Nanobody substitutions against the cell shape protein CcmA

The target is cell shape determination protein CcmA from a Halobacteriovoraceae bacterium, or possibly one domain of it.

Target sequence: MKESDFKSLNFTLLGKNSEYEGDLRISGDTVVNCRVKGTLTILDGAKLTLEREAFVEGSIYCQDIEIFGEVKGSISASGSMTVRASGRVSGIINAQNLSVYPGALLNIEGKAQDQTVS

Starting nanobody (VHH): QVQLVESGGGLVQAGGSLRLSCAASGRTELIYAMGWFRQAPGKEREFVAAIEQPGGRTYYADSVKGRFTISRDNAKNTVYLQMNSLKPEDTAVYYCAAELFPRPVTSEENYQYWGQGTQVTVSS

Predicted structure:
Amino acid sequence: MKESDFKSLNFTLLGKNSEYEGDLRISGDTVVNCRVKGTLTILDGAKLTLEREAFVEGSIYCQDIEIFGEVKGSISASGSMTVRASGRVSGIINAQNLSVYPGALLNIEGKAQDQTVS
Amino acid sequence: QVQLVESGGGLVQAGGSLRLSCAASGRTELIYAMGWFRQAPGKEREFVAAIEQPGGRTYYADSVKGRFTISRDNAKNTVYLQMNSLKPEDTAVYYCAAELFPRPVTSEENYQYWGQGTQVTVSS
């Protein structure tokens, strides 16, 4: 991979060996596989993926989100929220579309325009 | 499912001050930013000031910088607009608004919830 190709990627990975506390503002597609306490804001309509070891406690602001890990708090998603089989979500959510896979656990107060089970 | 109630408007002499309040209720955990917009008679509604919930970043229209201050009391879910050195040109209906998504806070089309407005009249 050329350095120029690497620099053109608008991508962030917060790997499993890290922990974050505070307000994170990130532009570009983001993968989280660690503990985050506070606020996670994904700018510019980028996609957020919470991998299996992700644990977010607090608030998430984004467009599209895919959840394999755990969220406790609130999610404001302007587009699609997908909760995969390993996903765990508790708290308050707002999403335009909500897809929940068998095996996902949700304890939420929220509204989505369209709910699908895959 | 967010409700916004403005207060604090009124009549004031040029050079005076007013503090507007906007109390949010309902599913306030979803709010990304709160803002103030104003509309003078015969004009389009314009951005005044905004504050983001994460980090408390603030934004001001050029016409009010240095005179207006936006602040937030998270315990009360209330946003304040302190308006100092008021001018007759500041006369307008002031609207509080809330947006749920991380989009530009200066664009009124990004706000999903609006208050009823409060009149501010600055006499010369």

The site lies mostly on the target's β-strands. It runs from Asp23 and Arg25, across Thr41 and Tyr61, to Ser76, Ile92 and Asn94. The starting binder meets it with CDR1 (Arg27 and Glu29 to Tyr32), CDR2 (Pro54, Gly55, Arg57) and CDR3 (Phe101, Pro102). Numbering is sequential along each chain and follows no antibody scheme. All structures here are modelled, and every effect on binding is predicted from them rather than measured.

Mutant 1. Y32P sends computed binding sharply down from the starting design. In the parent, the CDR1 tyrosine rests against target Thr41 and Tyr61; with proline there, the binder cannot be placed reliably. Proline removes the aromatic ring and restricts the backbone, and either change could be responsible.

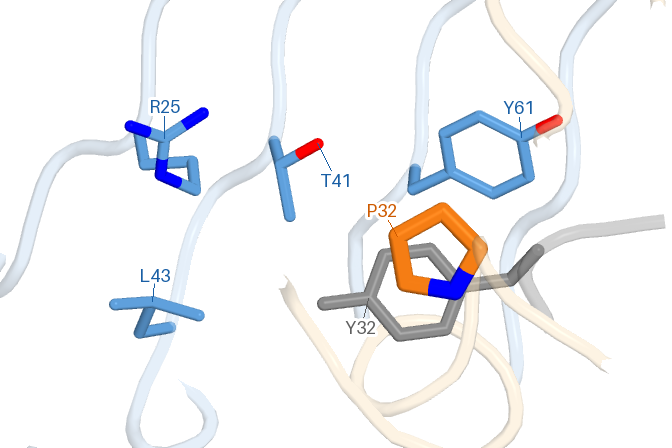
Y32P beside target Arg25, Thr41, Leu43 and Tyr61, with the old side chain gray, the new one orange and target residues blue. Here and below, any dashes link polar atoms that lie close in one sampled model; the description keeps to bonds found in a majority of the models.

Mutant 2. With E99G, computed binding goes up, and this mutant becomes the parent. Neither glutamate nor glycine at this CDR3 position keeps a steady contact with the target. Elsewhere, binder Arg27 trades its hydrogen bond to the backbone of target Ile93 for packing against Glu109. These contacts do not clearly explain the gain, though glycine may let the loop settle differently.

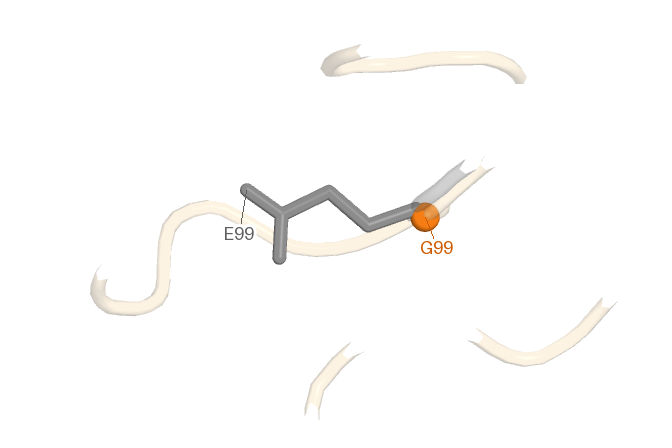
E99G, with no target residue near enough to draw.

Mutant 3. Computed binding drops steeply for L30I/I31V/Y32E. In the parent's CDR1, Leu30 lies against target Ser76, Ile92, Ile93 and Asn94, and the Ile31 backbone hydrogen-bonds to target Tyr61. Binder Tyr32 now has a hydrogen bond to target Arg25 as well as its ring packing. The mutant has no dependable pose. Replacing the ring with a carboxylate is a plausible cause, but the three substitutions cannot be separated.

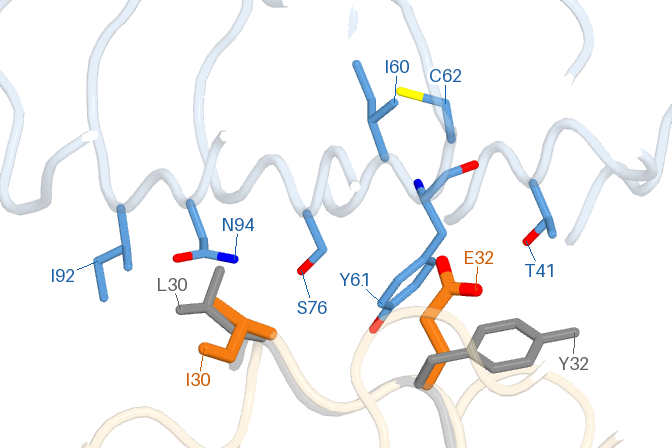
L30I/Y32E laid onto the parent's pose, with target residues including Thr41, Tyr61, Ser76, Ile92 and Asn94.

Mutant 4. L30M/Y32W/F101L takes computed binding far down. It alters the two CDR1 packing residues along with CDR3 Phe101, which covers target Ser76, Ala77 and Ser78. All three replacements are hydrophobic, yet the model finds no convincing placement. Shape therefore seems to matter at one or more of these positions.

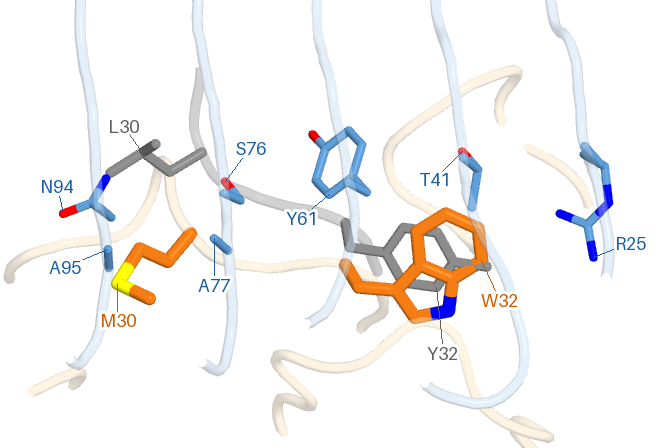
L30M/Y32W among target Arg25, Thr41, Tyr61, Ser76 and Asn94.

Mutant 5. For E29P, computed binding goes down by a wide margin. Binder Glu29 hydrogen-bonds through its backbone to target Ser74 and leans on Ile92, while proline holds no steady contact. Binder Leu30 also shifts off target Ile92 and Ile93 toward Ser59, Tyr61 and Ser74, and binder Arg27 leaves target Glu109. Proline has no backbone NH and little freedom to rotate, which probably pushes CDR1 out of alignment.

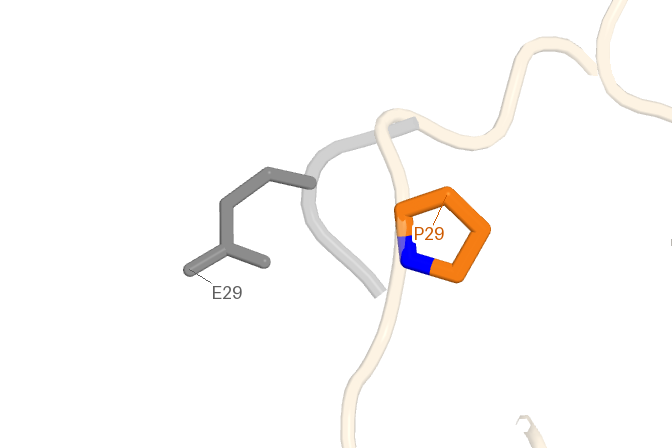
E29P, with the parent laid onto the new pose and no target residue within drawing range.

Mutant 6. E29D lowers computed binding. Aspartate keeps the charge and still touches target Ile92, but the backbone hydrogen bond to Ser74 is gone. Both substitutions at binder position 29 lose this bond, suggesting that it matters and that the side chain influences whether it forms.

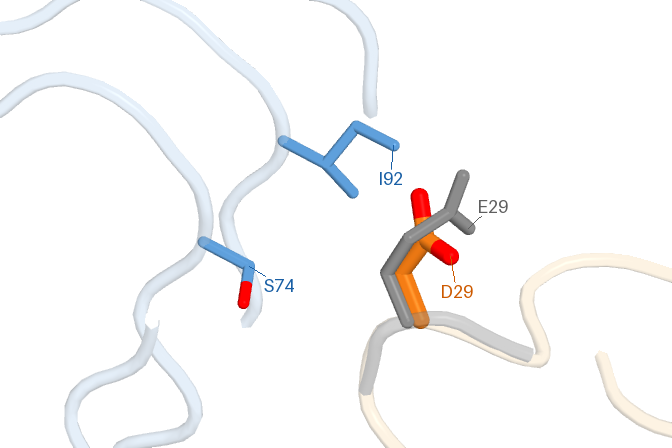
E29D next to target Ser74 and Ile92.

Mutant 7. Computed binding falls sharply with L30S. Serine makes a backbone hydrogen bond to target Ser76 and another hydrogen bond to Asn94, and binder Leu100 gains contact with that same asparagine. However, leucine's packing across target Ser76, Ile92, Ile93 and Asn94 disappears. The new polar contacts apparently cannot make up for the lost nonpolar burial.

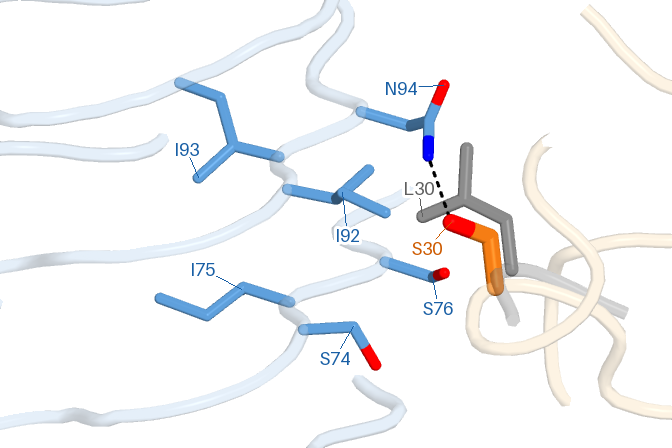
L30S facing target Ser74 to Ser76 and Ile92 to Asn94.

Mutant 8. R57K brings computed binding down. In CDR2, Arg57 lies against target Arg25 despite their shared positive charge. Lysine keeps no steady contact, although binder Arg27 regains its hydrogen bond to the backbone of target Ile93. The flat guanidinium groups of two arginines can stack, which may be why lysine is a poor substitute here.

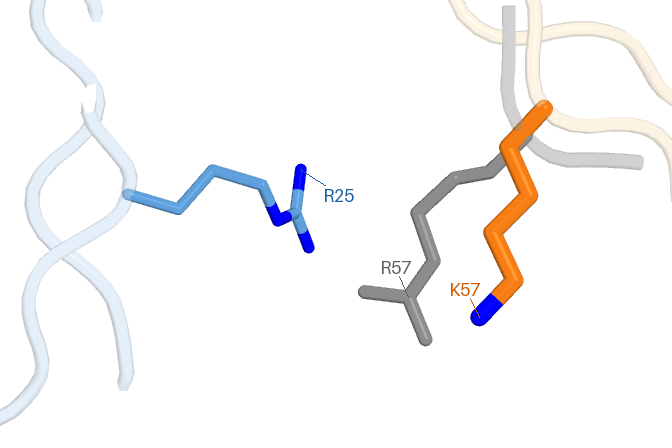
R57K alongside target Arg25.

Mutant 9. With R27K/E52W/R103F, computed binding goes down heavily. In the parent, Arg27 contacts target Glu109, CDR2 Glu52 forms a salt bridge with target Arg25, and CDR3 Arg103 only grazes target Ser78. The mutant's pose is too uncertain to read. Exchanging the salt bridge for a bulky indole could be costly, but that substitution is not tested alone.

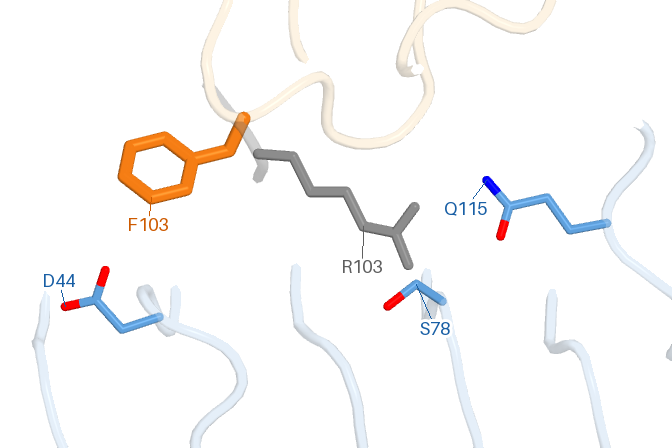
R103F laid onto the parent's pose, near target Asp44, Ser78 and Gln115.

Mutant 10. L100I/P102Y/R103Q produces a large drop in computed binding. In the parent's CDR3, Pro102 sits against target Thr41, Tyr61 and Cys62, whereas Leu100 and Arg103 only brush the surface. No reliable pose emerges for the mutant. Tyrosine may not fit the space that proline occupies, though the other two substitutions could contribute.

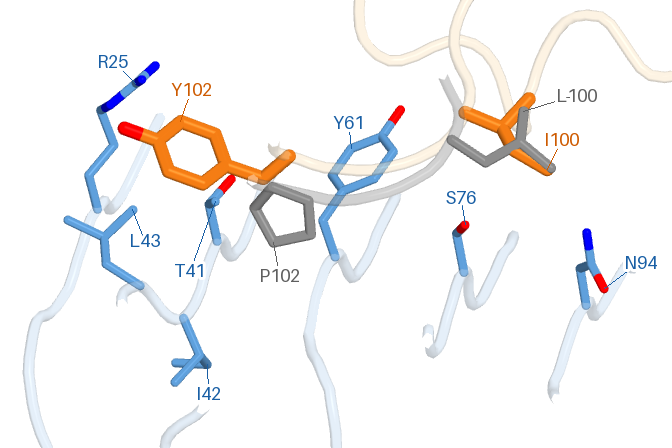
L100I/P102Y with target residues including Arg25, Thr41, Tyr61, Ser76 and Asn94.

Mutant 11. Computed binding goes down with L30V. Valine retains target Asn94 but no longer reaches Ser76, Ile92 or Ile93, and binder Arg27 loses target Glu109. Valine is nonpolar but shorter and branched closer to the backbone, so this patch seems to need leucine's reach as well as its hydrophobicity.

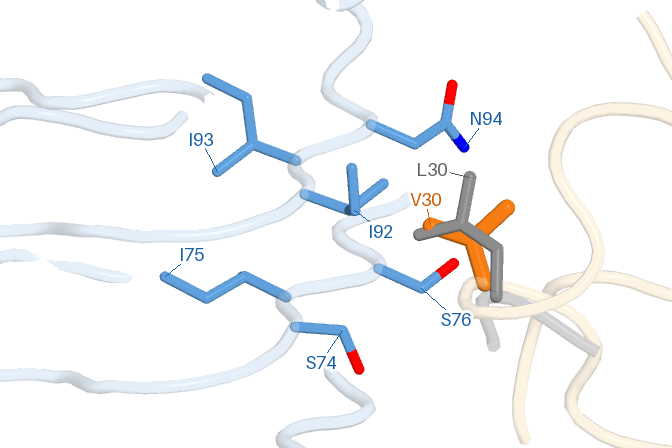
L30V opposite target Ser74 to Ser76 and Ile92 to Asn94.

Mutant 12. R27Y moves computed binding up, making R27Y/E99G the parent. Where the CDR1 arginine packed only against target Glu109, tyrosine also meets Ile92 and Gly110. Its broad ring probably covers this partly nonpolar edge of the site better than a flexible, charged chain does.

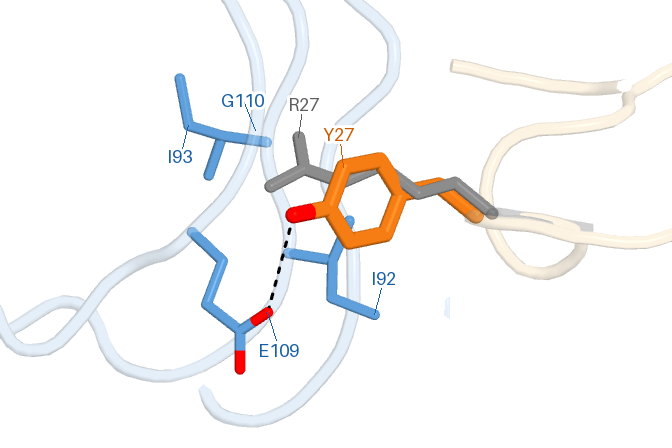
R27Y with target Ile92, Ile93, Glu109 and Gly110.

Mutant 13. For Y32F/R103Q/P104S, computed binding goes up, and all three substitutions join the parent. Binder Phe32 stays against target Thr41 and Tyr61 while giving up tyrosine's hydrogen bond to target Arg25. In CDR3, Gln103 loses the hydrogen bond to target Ser78 that Arg103 makes in the preceding parent, and position 104 has no steady contact before or after. Both hydrogen bonds look dispensable in this combination, but the contacts do not explain the gain, and no single substitution can be credited.

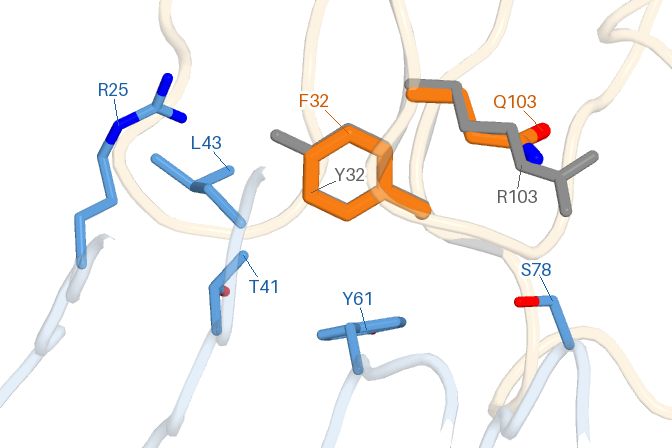
Y32F/R103Q near target Arg25, Thr41, Leu43, Tyr61 and Ser78.

Mutant 14. L30E drives computed binding far down. Glutamate keeps the backbone hydrogen bond to target Ser76 that leucine makes in this parent and adds a hydrogen bond to Asn94, but leucine's packing is lost. Binder Tyr27 also leaves target Glu109, and binder Leu100 leaves target Asn94. As with serine, a polar side chain seems unable to replace the hydrophobic contact.

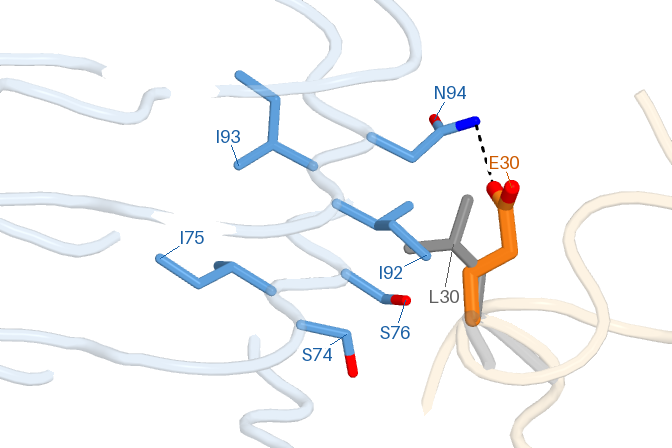
L30E beside target Ser74 to Ser76 and Ile92 to Asn94.

Mutant 15. Y59F leaves computed binding essentially unchanged and is not carried forward. The CDR2 tyrosine only skims target Arg25, and phenylalanine has no lasting contact. The hydroxyl probably contributes little at this peripheral position.

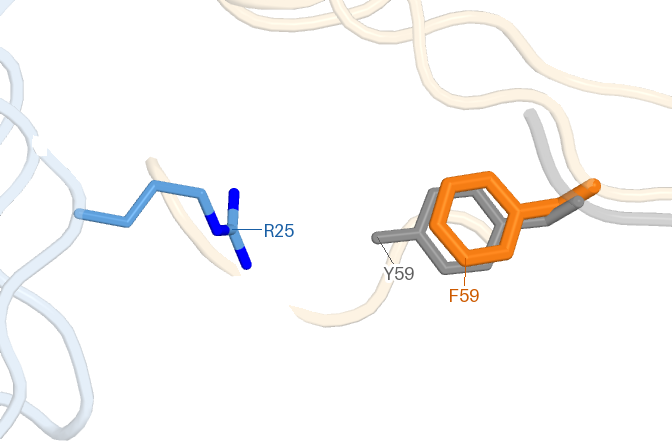
Y59F near target Arg25.

Mutant 16. With F32A, computed binding goes down sharply. Alanine removes the ring that rests on target Thr41 and Tyr61, and the binder can no longer be positioned with confidence. Because alanine lacks proline's backbone restriction, the two results together point to the ring itself as important.

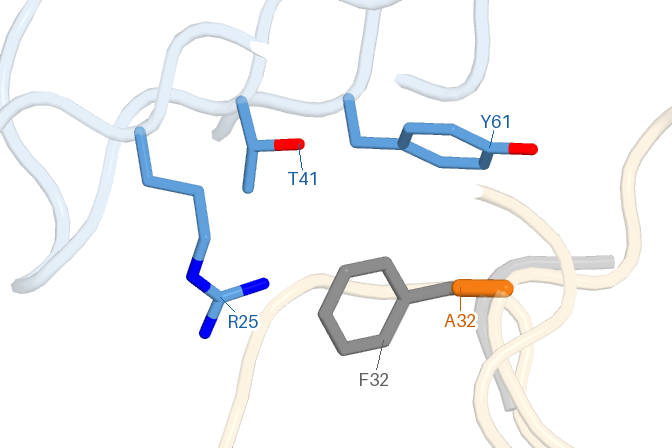
F32A with target Arg25, Thr41 and Tyr61.

The best design overall is mutant 13, which carries R27Y/Y32F/E99G/R103Q/P104S. Its computed binding is far above that of the starting nanobody, and its interface is modelled with confidence.

Final sequence: QVQLVESGGGLVQAGGSLRLSCAASGYTELIFAMGWFRQAPGKEREFVAAIEQPGGRTYYADSVKGRFTISRDNAKNTVYLQMNSLKPEDTAVYYCAAGLFPQSVTSEENYQYWGQGTQVTVSS

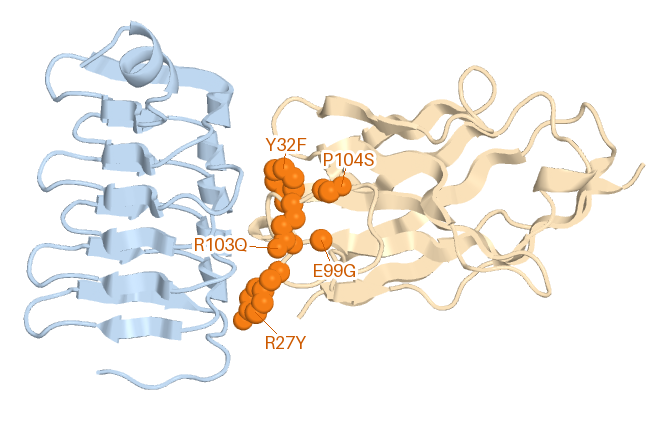
The whole final complex, with the target pale blue, the binder pale orange and the side chains that differ from the start as orange spheres.

Against this target, the predictions favor a binder whose CDR1 packs closely across the strands. Binder position 32 needs an aromatic ring, phenylalanine or tyrosine, against target Thr41 and Tyr61. Position 30 does best with leucine, spanning target Ser76, Ile92, Ile93 and Asn94. Tyrosine at 27 extends the packing over target Ile92, Glu109 and Gly110. The backbones of binder Glu29, Leu30 and Ile31 hydrogen-bond to target Ser74, Ser76 and Tyr61 respectively.

In CDR2, the favored design meets target Arg25 with both a Glu52 salt bridge and a closely packed Arg57. Binder Pro54 rests on target Thr39 and Tyr61, and the Gly55 backbone bonds to target Asp23. In CDR3, glycine is preferred to glutamate at 99, while Leu100, Phe101 and Pro102 supply nonpolar contacts. Positions 52 and 100 to 102 change only in combined mutants, so their individual requirements remain uncertain.

The predictions argue against removing the ring at binder position 32, putting a shorter or polar side chain at 30, using proline or aspartate at 29, or swapping arginine for lysine at 57. At this site, they favor keeping well-fitted packing over trading it for extra hydrogen bonds.